Side-chain changes in a minibinder against a DUF1883 protein

A tyrosine on an exposed strand lies in the middle of the site examined here, on a DUF1883 domain-containing protein from Pseudomonadota. The binder is a 65-residue minibinder. All structures and binding outcomes are computer predictions, based on a model's assessment of the interface rather than on measurement.

The target sequence is: MKFLHTREHLEEGDVVVVQCSHQCNVRLTTDTNFSRFKQGGRHEYFGGFYKMLPARIAAPSTGYWNITIDIGGGSATITHSINIIRNS

The starting binder sequence is: DEQFQKLMEILESPDYKLKYIEIVEVAPDRYRVILEVEYKGFNRGSDMPMTREELEEVLRKAGLI

Modelled complex:
Amino acid sequence: MKFLHTREHLEEGDVVVVQCSHQCNVRLTTDTNFSRFKQGGRHEYFGGFYKMLPARIAAPSTGYWNITIDIGGGSATITHSINIIRNS
Amino acid sequence: DEQFQKLMEILESPDYKLKYIEIVEVAPDRYRVILEVEYKGFNRGSDMPMTREELEEVLRKAGLI
Repeated sequence: MKFLHTREHLEEGDVVVVQCSHQCNVRLTTDTNFSRFKQGGRHEYFGGFYKMLPARIAAPSTGYWNITIDIGGGSATITHSINIIRNS
Repeated sequence: DEQFQKLMEILESPDYKLKYIEIVEVAPDRYRVILEVEYKGFNRGSDMPMTREELEEVLRKAGLI
């Protein structure tokens, strides 16, 4: 499955703001859960499917988080932006 | 399994709101279950395989059956 990905260090309460040209899944995952996501395995995440954009997802804890965006497949060209509001 | 037990703990809480559930039977007695909730101020989800027995327990705790 095609997805966009960036890995960022976030502090608890930082807010990831995602704009996307399409309704999309926006997920925040630990490294372990990101690895499982890539392998098609069981995984947990923060976020989910967003019918309305921008998506706003607070970091639940300090550490490295994987931010992924996908529309579930297909050949659509999507445009996006990721902004992080640091509240520390 | 830790992931399943964490889900059951959330579903036992009065503080969650179910946002999305998707259930796909992928083989006999094997379901892919996506569950997304709002819980303690966070949108969070899980995507995990379940047997029918596990799925029925989830549905029962969520008040869907």

In the starting model, the binder's third strand pairs with the target strand that carries this tyrosine, Tyr45. Backbone hydrogen bonds join binder Asn43, Gly45 and Asp47 to target Gly47, Tyr45 and His43, respectively. Binder Glu36 reaches target Tyr45 from the second strand, and binder Phe42 and Arg44 rest against target Phe46. Near the binder's N-terminus, Asp1, Gln3 and Lys6 meet a charged pair on the target, Arg42 and Glu44. Each trial makes one mutation in the baseline, meaning the best design so far, and is judged against it.

Trial 1 makes S46V in the binder's third strand, and predicted binding is greatly improved. Both serine and valine only graze target His43, Glu44 and Tyr45, but the neighbouring binder Asp47 gains a salt bridge with target Arg27. Valine branches at its beta carbon and favors an extended backbone, so it may steady the strand that pairs with the target. The mutation joins the baseline.

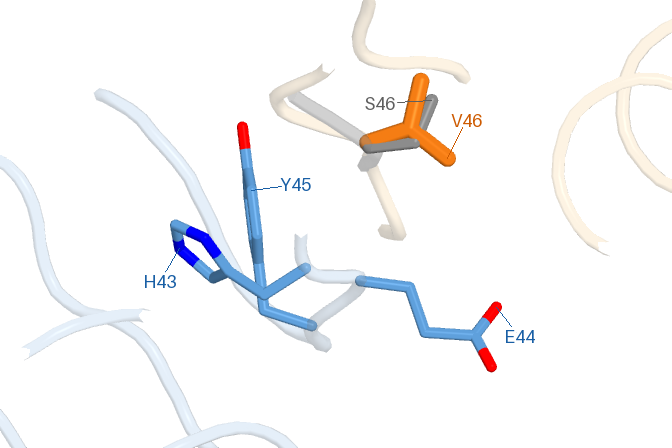
S46V is shown with the old side chain in gray, the new one in orange, and target His43, Glu44 and Tyr45 in blue. Here and below, any dashes link polar atoms that lie close in one sampled model; the text counts only contacts that most of the models share.

In trial 2, I34V in the second strand leaves predicted binding essentially unchanged. Isoleucine makes glancing contact with target Arg27 and Tyr45, and the shorter valine brushes only the tyrosine. The salt bridge from binder Asp47 to target Arg27 disappears at no evident cost, which suggests that it contributes little. The baseline keeps isoleucine.

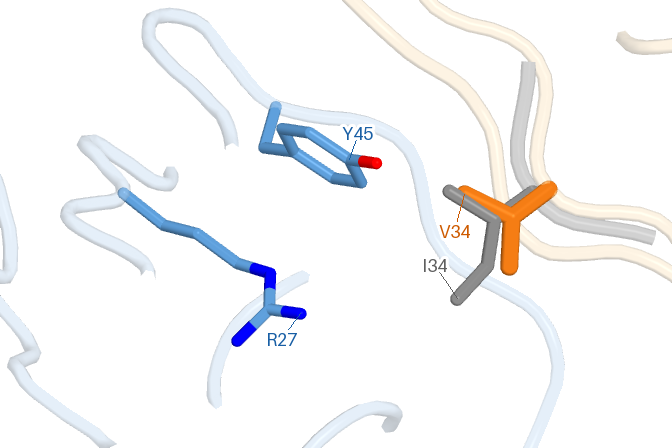
I34V is shown beside target Arg27 and Tyr45.

Trial 3 introduces E36M, also in the second strand, and predicted binding is sharply reduced. The glutamate hydrogen-bonds to target Tyr45 and to the backbone of target Phe49, while lying against target Tyr45 and Gly48. Methionine has similar reach but no carboxylate to accept those bonds, a plausible cause of the loss. The mutant complex cannot be modelled with confidence, so its contacts are unknown, and glutamate stays.

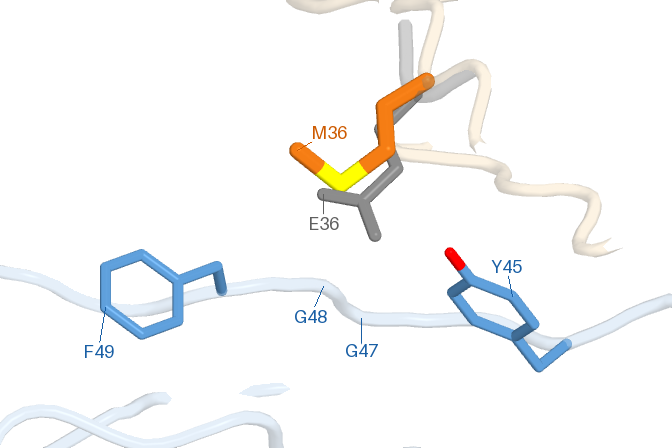
E36M is shown with target Tyr45, Gly47, Gly48 and Phe49.

With V46L in trial 4, predicted binding is reduced. Leucine presses against target Glu44, which valine scarcely reaches, so closer contact does not itself help here. Like serine, leucine lacks a beta branch, consistent with the idea that valine serves mainly to support the binder's strand. Valine is retained.

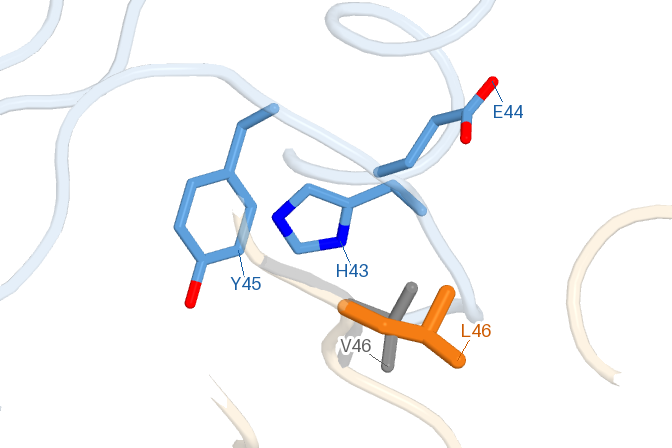
V46L is shown next to target His43, Glu44 and Tyr45.

Trial 5 places N43H in the third strand, with no appreciable change in predicted binding. Histidine keeps both the backbone hydrogen bond and the packing that asparagine has with target Gly47. A bond made through the main chain is available to either residue, which probably explains the tolerance. The mutation is not adopted.

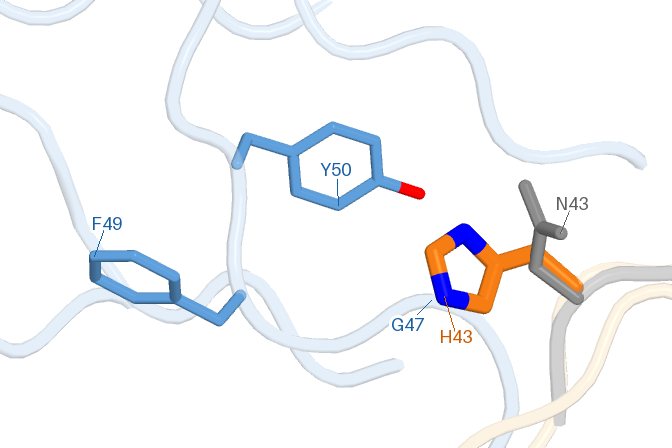
N43H is shown with target Gly47, Phe49 and Tyr50.

Trial 6 tests E36V, and predicted binding is greatly reduced. The model finds no reliable placement for this binder. Although valine suits a strand, it is short and nonpolar, and cannot reproduce the glutamate's hydrogen bonds to target Tyr45 and the Phe49 backbone. Strand preference appears to be no substitute for them, and the baseline stands.

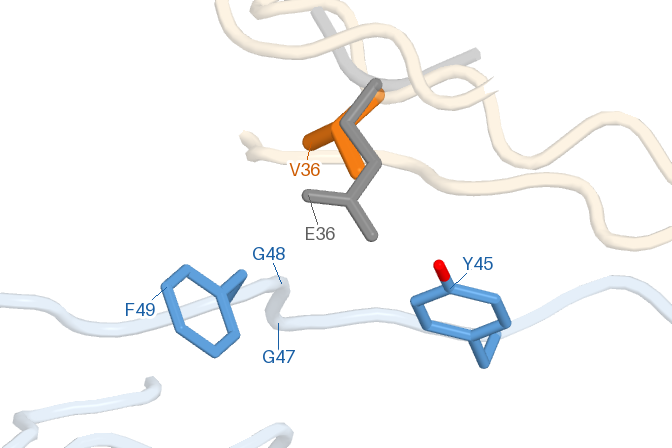
E36V is shown near target Tyr45, Gly47, Gly48 and Phe49.

In trial 7, D1A at the binder's N-terminus reduces predicted binding. Aspartate and alanine both make only marginal contact with target Arg42 in this comparison, so the contacts do not explain the result. The aspartate does form a salt bridge with that arginine in the starting model, and a loss of charge attraction is one possibility. Aspartate remains.

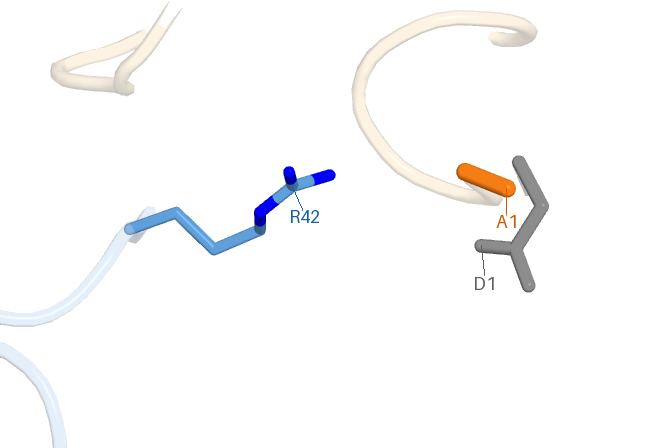
D1A is shown beside target Arg42.

Trial 8 makes K6R in the first helix, and predicted binding is about the same. Either positive side chain forms a salt bridge with target Glu44. Additional packing appears between binder Gln3 and target His43, and between binder Phe42 and target Ala58, without a clear benefit. The baseline keeps lysine.

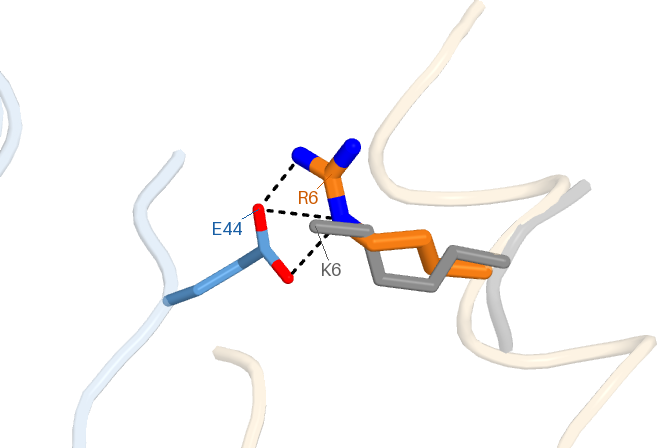
K6R is shown with target Glu44.

D47S, in the third strand, leaves predicted binding effectively unchanged in trial 9. Serine preserves the backbone hydrogen bond with target His43 but gives up the packing on that residue and the salt bridge with target Arg27. Meanwhile, binder Phe42 gains contact with target Ala58. As in trial 2, the salt bridge looks dispensable, making it an unlikely sole explanation for the effect of S46V. Serine is not carried forward.

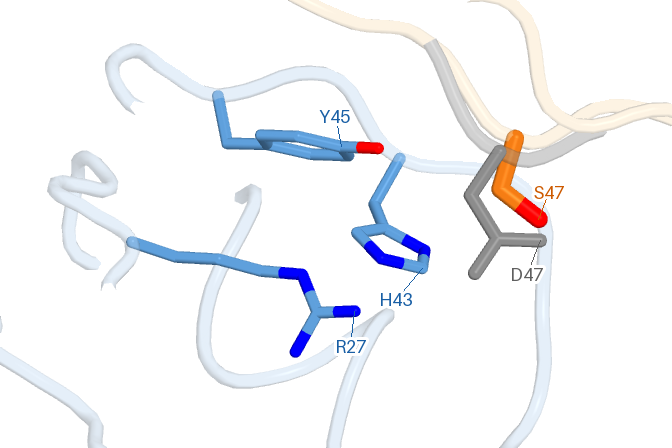
D47S is shown among target Arg27, His43 and Tyr45.

Trial 10 introduces R44K in the third strand, and predicted binding is reduced. Lysine, like arginine, forms a salt bridge with target Glu44 and lies against target Phe46, so the contacts show no obvious cause. Arginine's longer side chain and flat guanidinium group may be better suited to engaging a carboxylate and an aromatic ring together. Arginine is kept.

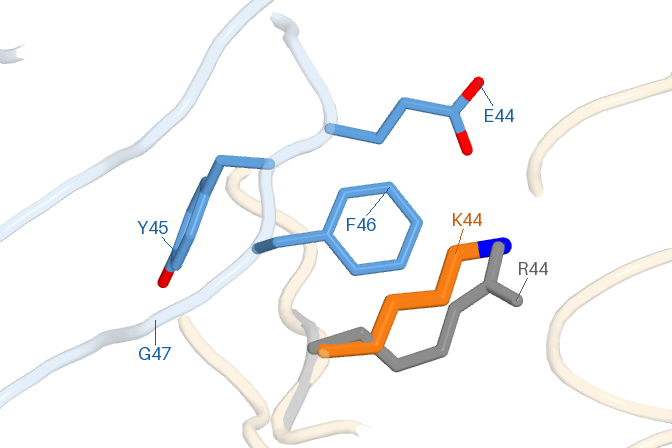
R44K is shown with target Glu44, Tyr45, Phe46 and Gly47.

In trial 11, F42I in the same strand strongly reduces predicted binding. Phenylalanine spans target Phe46 and Pro60, whereas isoleucine holds only the contact with Phe46. The salt bridge from binder Arg44 to target Glu44 is also lost. The broad ring probably covers this nonpolar patch in a way the smaller, branched side chain cannot, and it stays in the baseline.

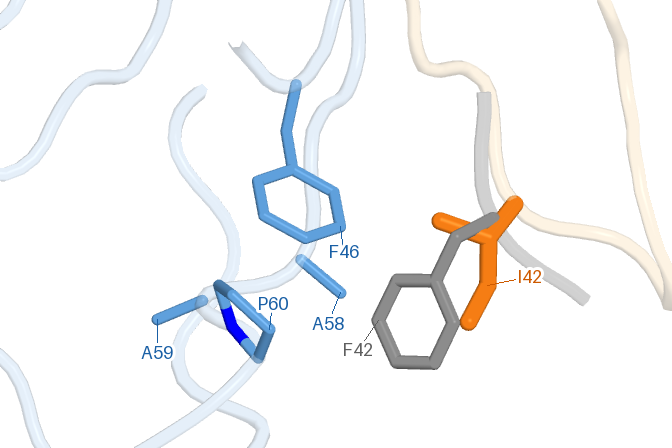
F42I is shown beside target Phe46, Ala58, Ala59 and Pro60.

Trial 12 tests I34D, which reduces predicted binding. Where isoleucine hardly engages the target, aspartate forms a salt bridge with target Arg27 and both hydrogen-bonds to and packs against target Tyr45. However, binder Glu36 loses its own hydrogen bond and packing with that tyrosine, and binder Arg44 loses its salt bridge with target Glu44. The new carboxylate seems to compete with a more useful arrangement, and isoleucine is retained.

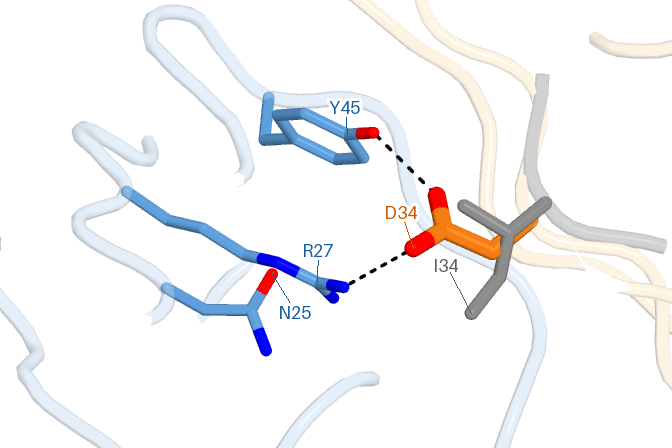
I34D is shown with target Asn25, Arg27 and Tyr45.

With R44T in trial 13, predicted binding is greatly reduced. Threonine still touches target Phe46 and adds a hydrogen bond to the backbone of target Tyr45, but the salt bridge with target Glu44 is gone. The penalty exceeds that for lysine, suggesting that reach and positive charge both belong in this position. The baseline is unaltered.

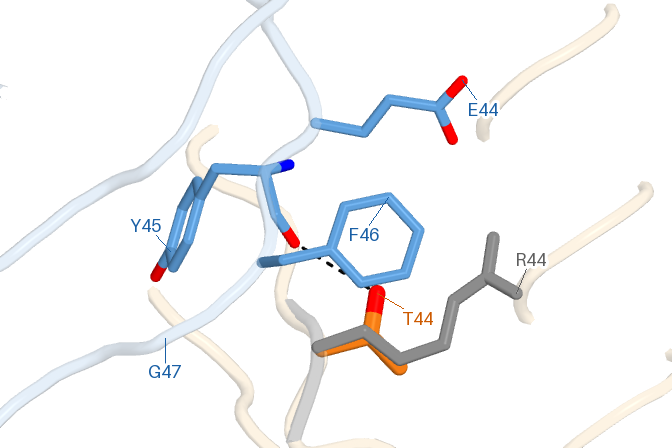
R44T is shown near target Glu44, Tyr45, Phe46 and Gly47.

Trial 14 makes E36T, and the reduction in predicted binding is large. No dependable bound structure emerges. Threonine can form hydrogen bonds, but its short, neutral side chain is unlikely to link target Tyr45 and the Phe49 backbone as glutamate does. Together with methionine and valine, it points to a need for the long acidic side chain, which is kept.

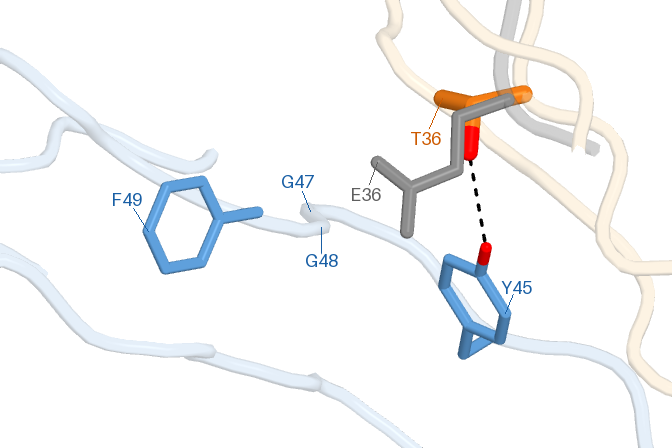
E36T is shown beside target Tyr45, Gly47, Gly48 and Phe49.

Trial 15 places Q3M in the first helix, and predicted binding is improved. The baseline glutamine hydrogen-bonds to target Arg42, while methionine lies against both target Arg42 and His43. A flexible nonpolar chain can fit along an arginine's carbon stem and a histidine ring, which may be worth more than a hydrogen bond that competes with water. The baseline now carries Q3M along with S46V.

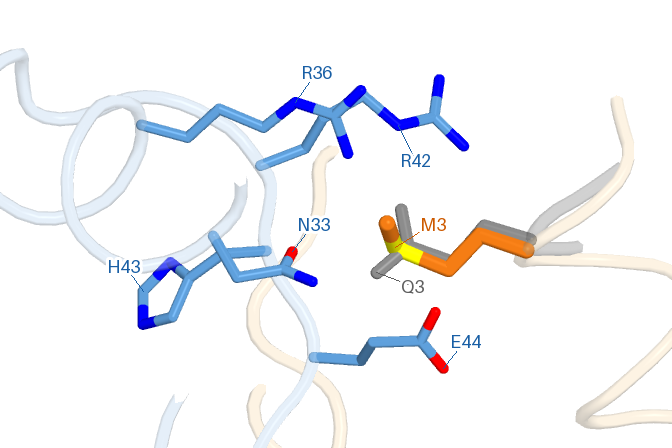
Q3M is shown with target Asn33, Arg36, Arg42, His43 and Glu44.

Trial 16 applies K6R to this new baseline, and predicted binding is again essentially unchanged. The salt bridge with target Glu44 persists, and binder Met3 picks up contact with the same glutamate. Lysine and arginine thus appear interchangeable at binder position 6, in contrast to position 44. Lysine stays.

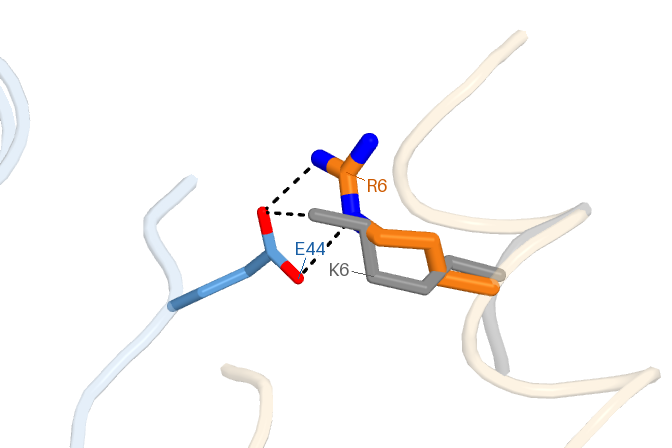
K6R is shown next to target Glu44.

In trial 17, M48Q in the third strand reduces predicted binding. Both side chains rest against target Arg42, and binder Met3 gains contact with target Glu44, so no lost contact accounts for the outcome. The polar amide may simply be a poorer packing partner for the arginine's stem. Methionine is retained.

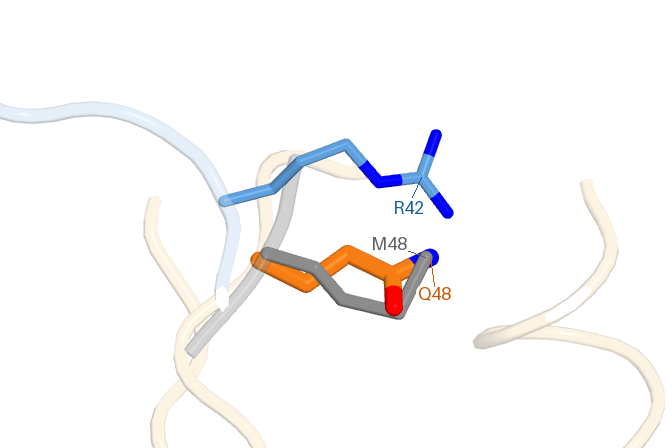
M48Q is shown beside target Arg42.

Trial 18 tests M3H, and predicted binding is sharply reduced. Histidine keeps contact with target His43, packs against target Glu44 and hydrogen-bonds to target Arg36, but it no longer lies against target Arg42. Glutamine and methionine both engage Arg42 and both fare better, so the shorter, rigid histidine may be exchanging a useful contact for less useful ones. The mutation is not adopted.

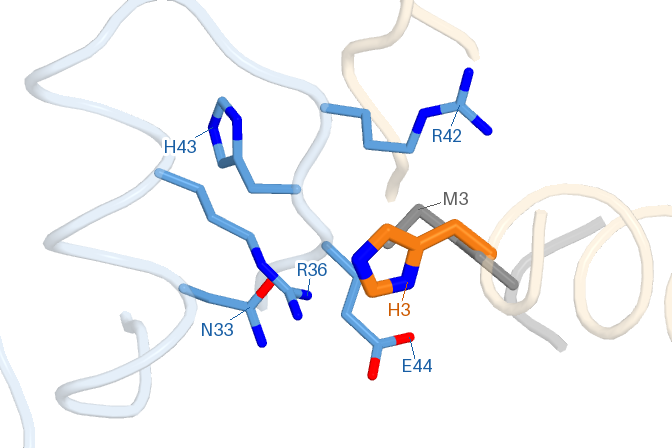
M3H is shown among target Asn33, Arg36, Arg42, His43 and Glu44.

The best design overall combines S46V and Q3M. Its predicted binding is greatly improved over the start, and its interface is modelled with confidence.

Its sequence is: DEMFQKLMEILESPDYKLKYIEIVEVAPDRYRVILEVEYKGFNRGVDMPMTREELEEVLRKAGLI

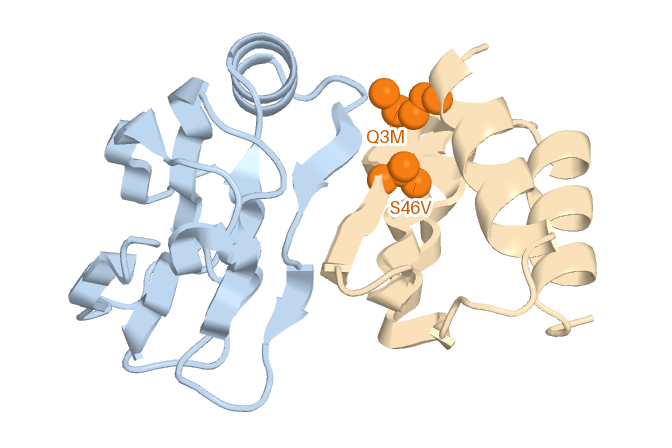
The final complex is shown with the target in pale blue, the binder in pale orange, and the side chains changed by Q3M and S46V as orange spheres.

For this target, the predictions favor a binder strand that pairs with the target backbone at His43, Tyr45 and Gly47, with valine at binder position 46 in preference to serine or leucine. Around that strand, three binder side chains appear to carry the interface. Position 36 needs glutamate to link target Tyr45 and the Phe49 backbone, position 42 does best with an aromatic ring over target Phe46 and Pro60, and position 44 prefers arginine against target Glu44 and Phe46. Near target Arg42, the predictions favor flexible, nonpolar methionines at binder positions 3 and 48 and aspartate at position 1.

There is more latitude at binder position 6, which accepts lysine or arginine, and at positions 43 and 47, where the tested mutations preserve backbone pairing. Binder position 34 accepts isoleucine or valine, but an aspartate there appears to draw target Tyr45 away from binder Glu36. The predictions also argue against histidine at binder position 3, neutral replacements at 36 or 44, and the smaller isoleucine at 42. A new hydrogen bond or salt bridge brings no predicted gain in these trials when it comes at the expense of those central contacts.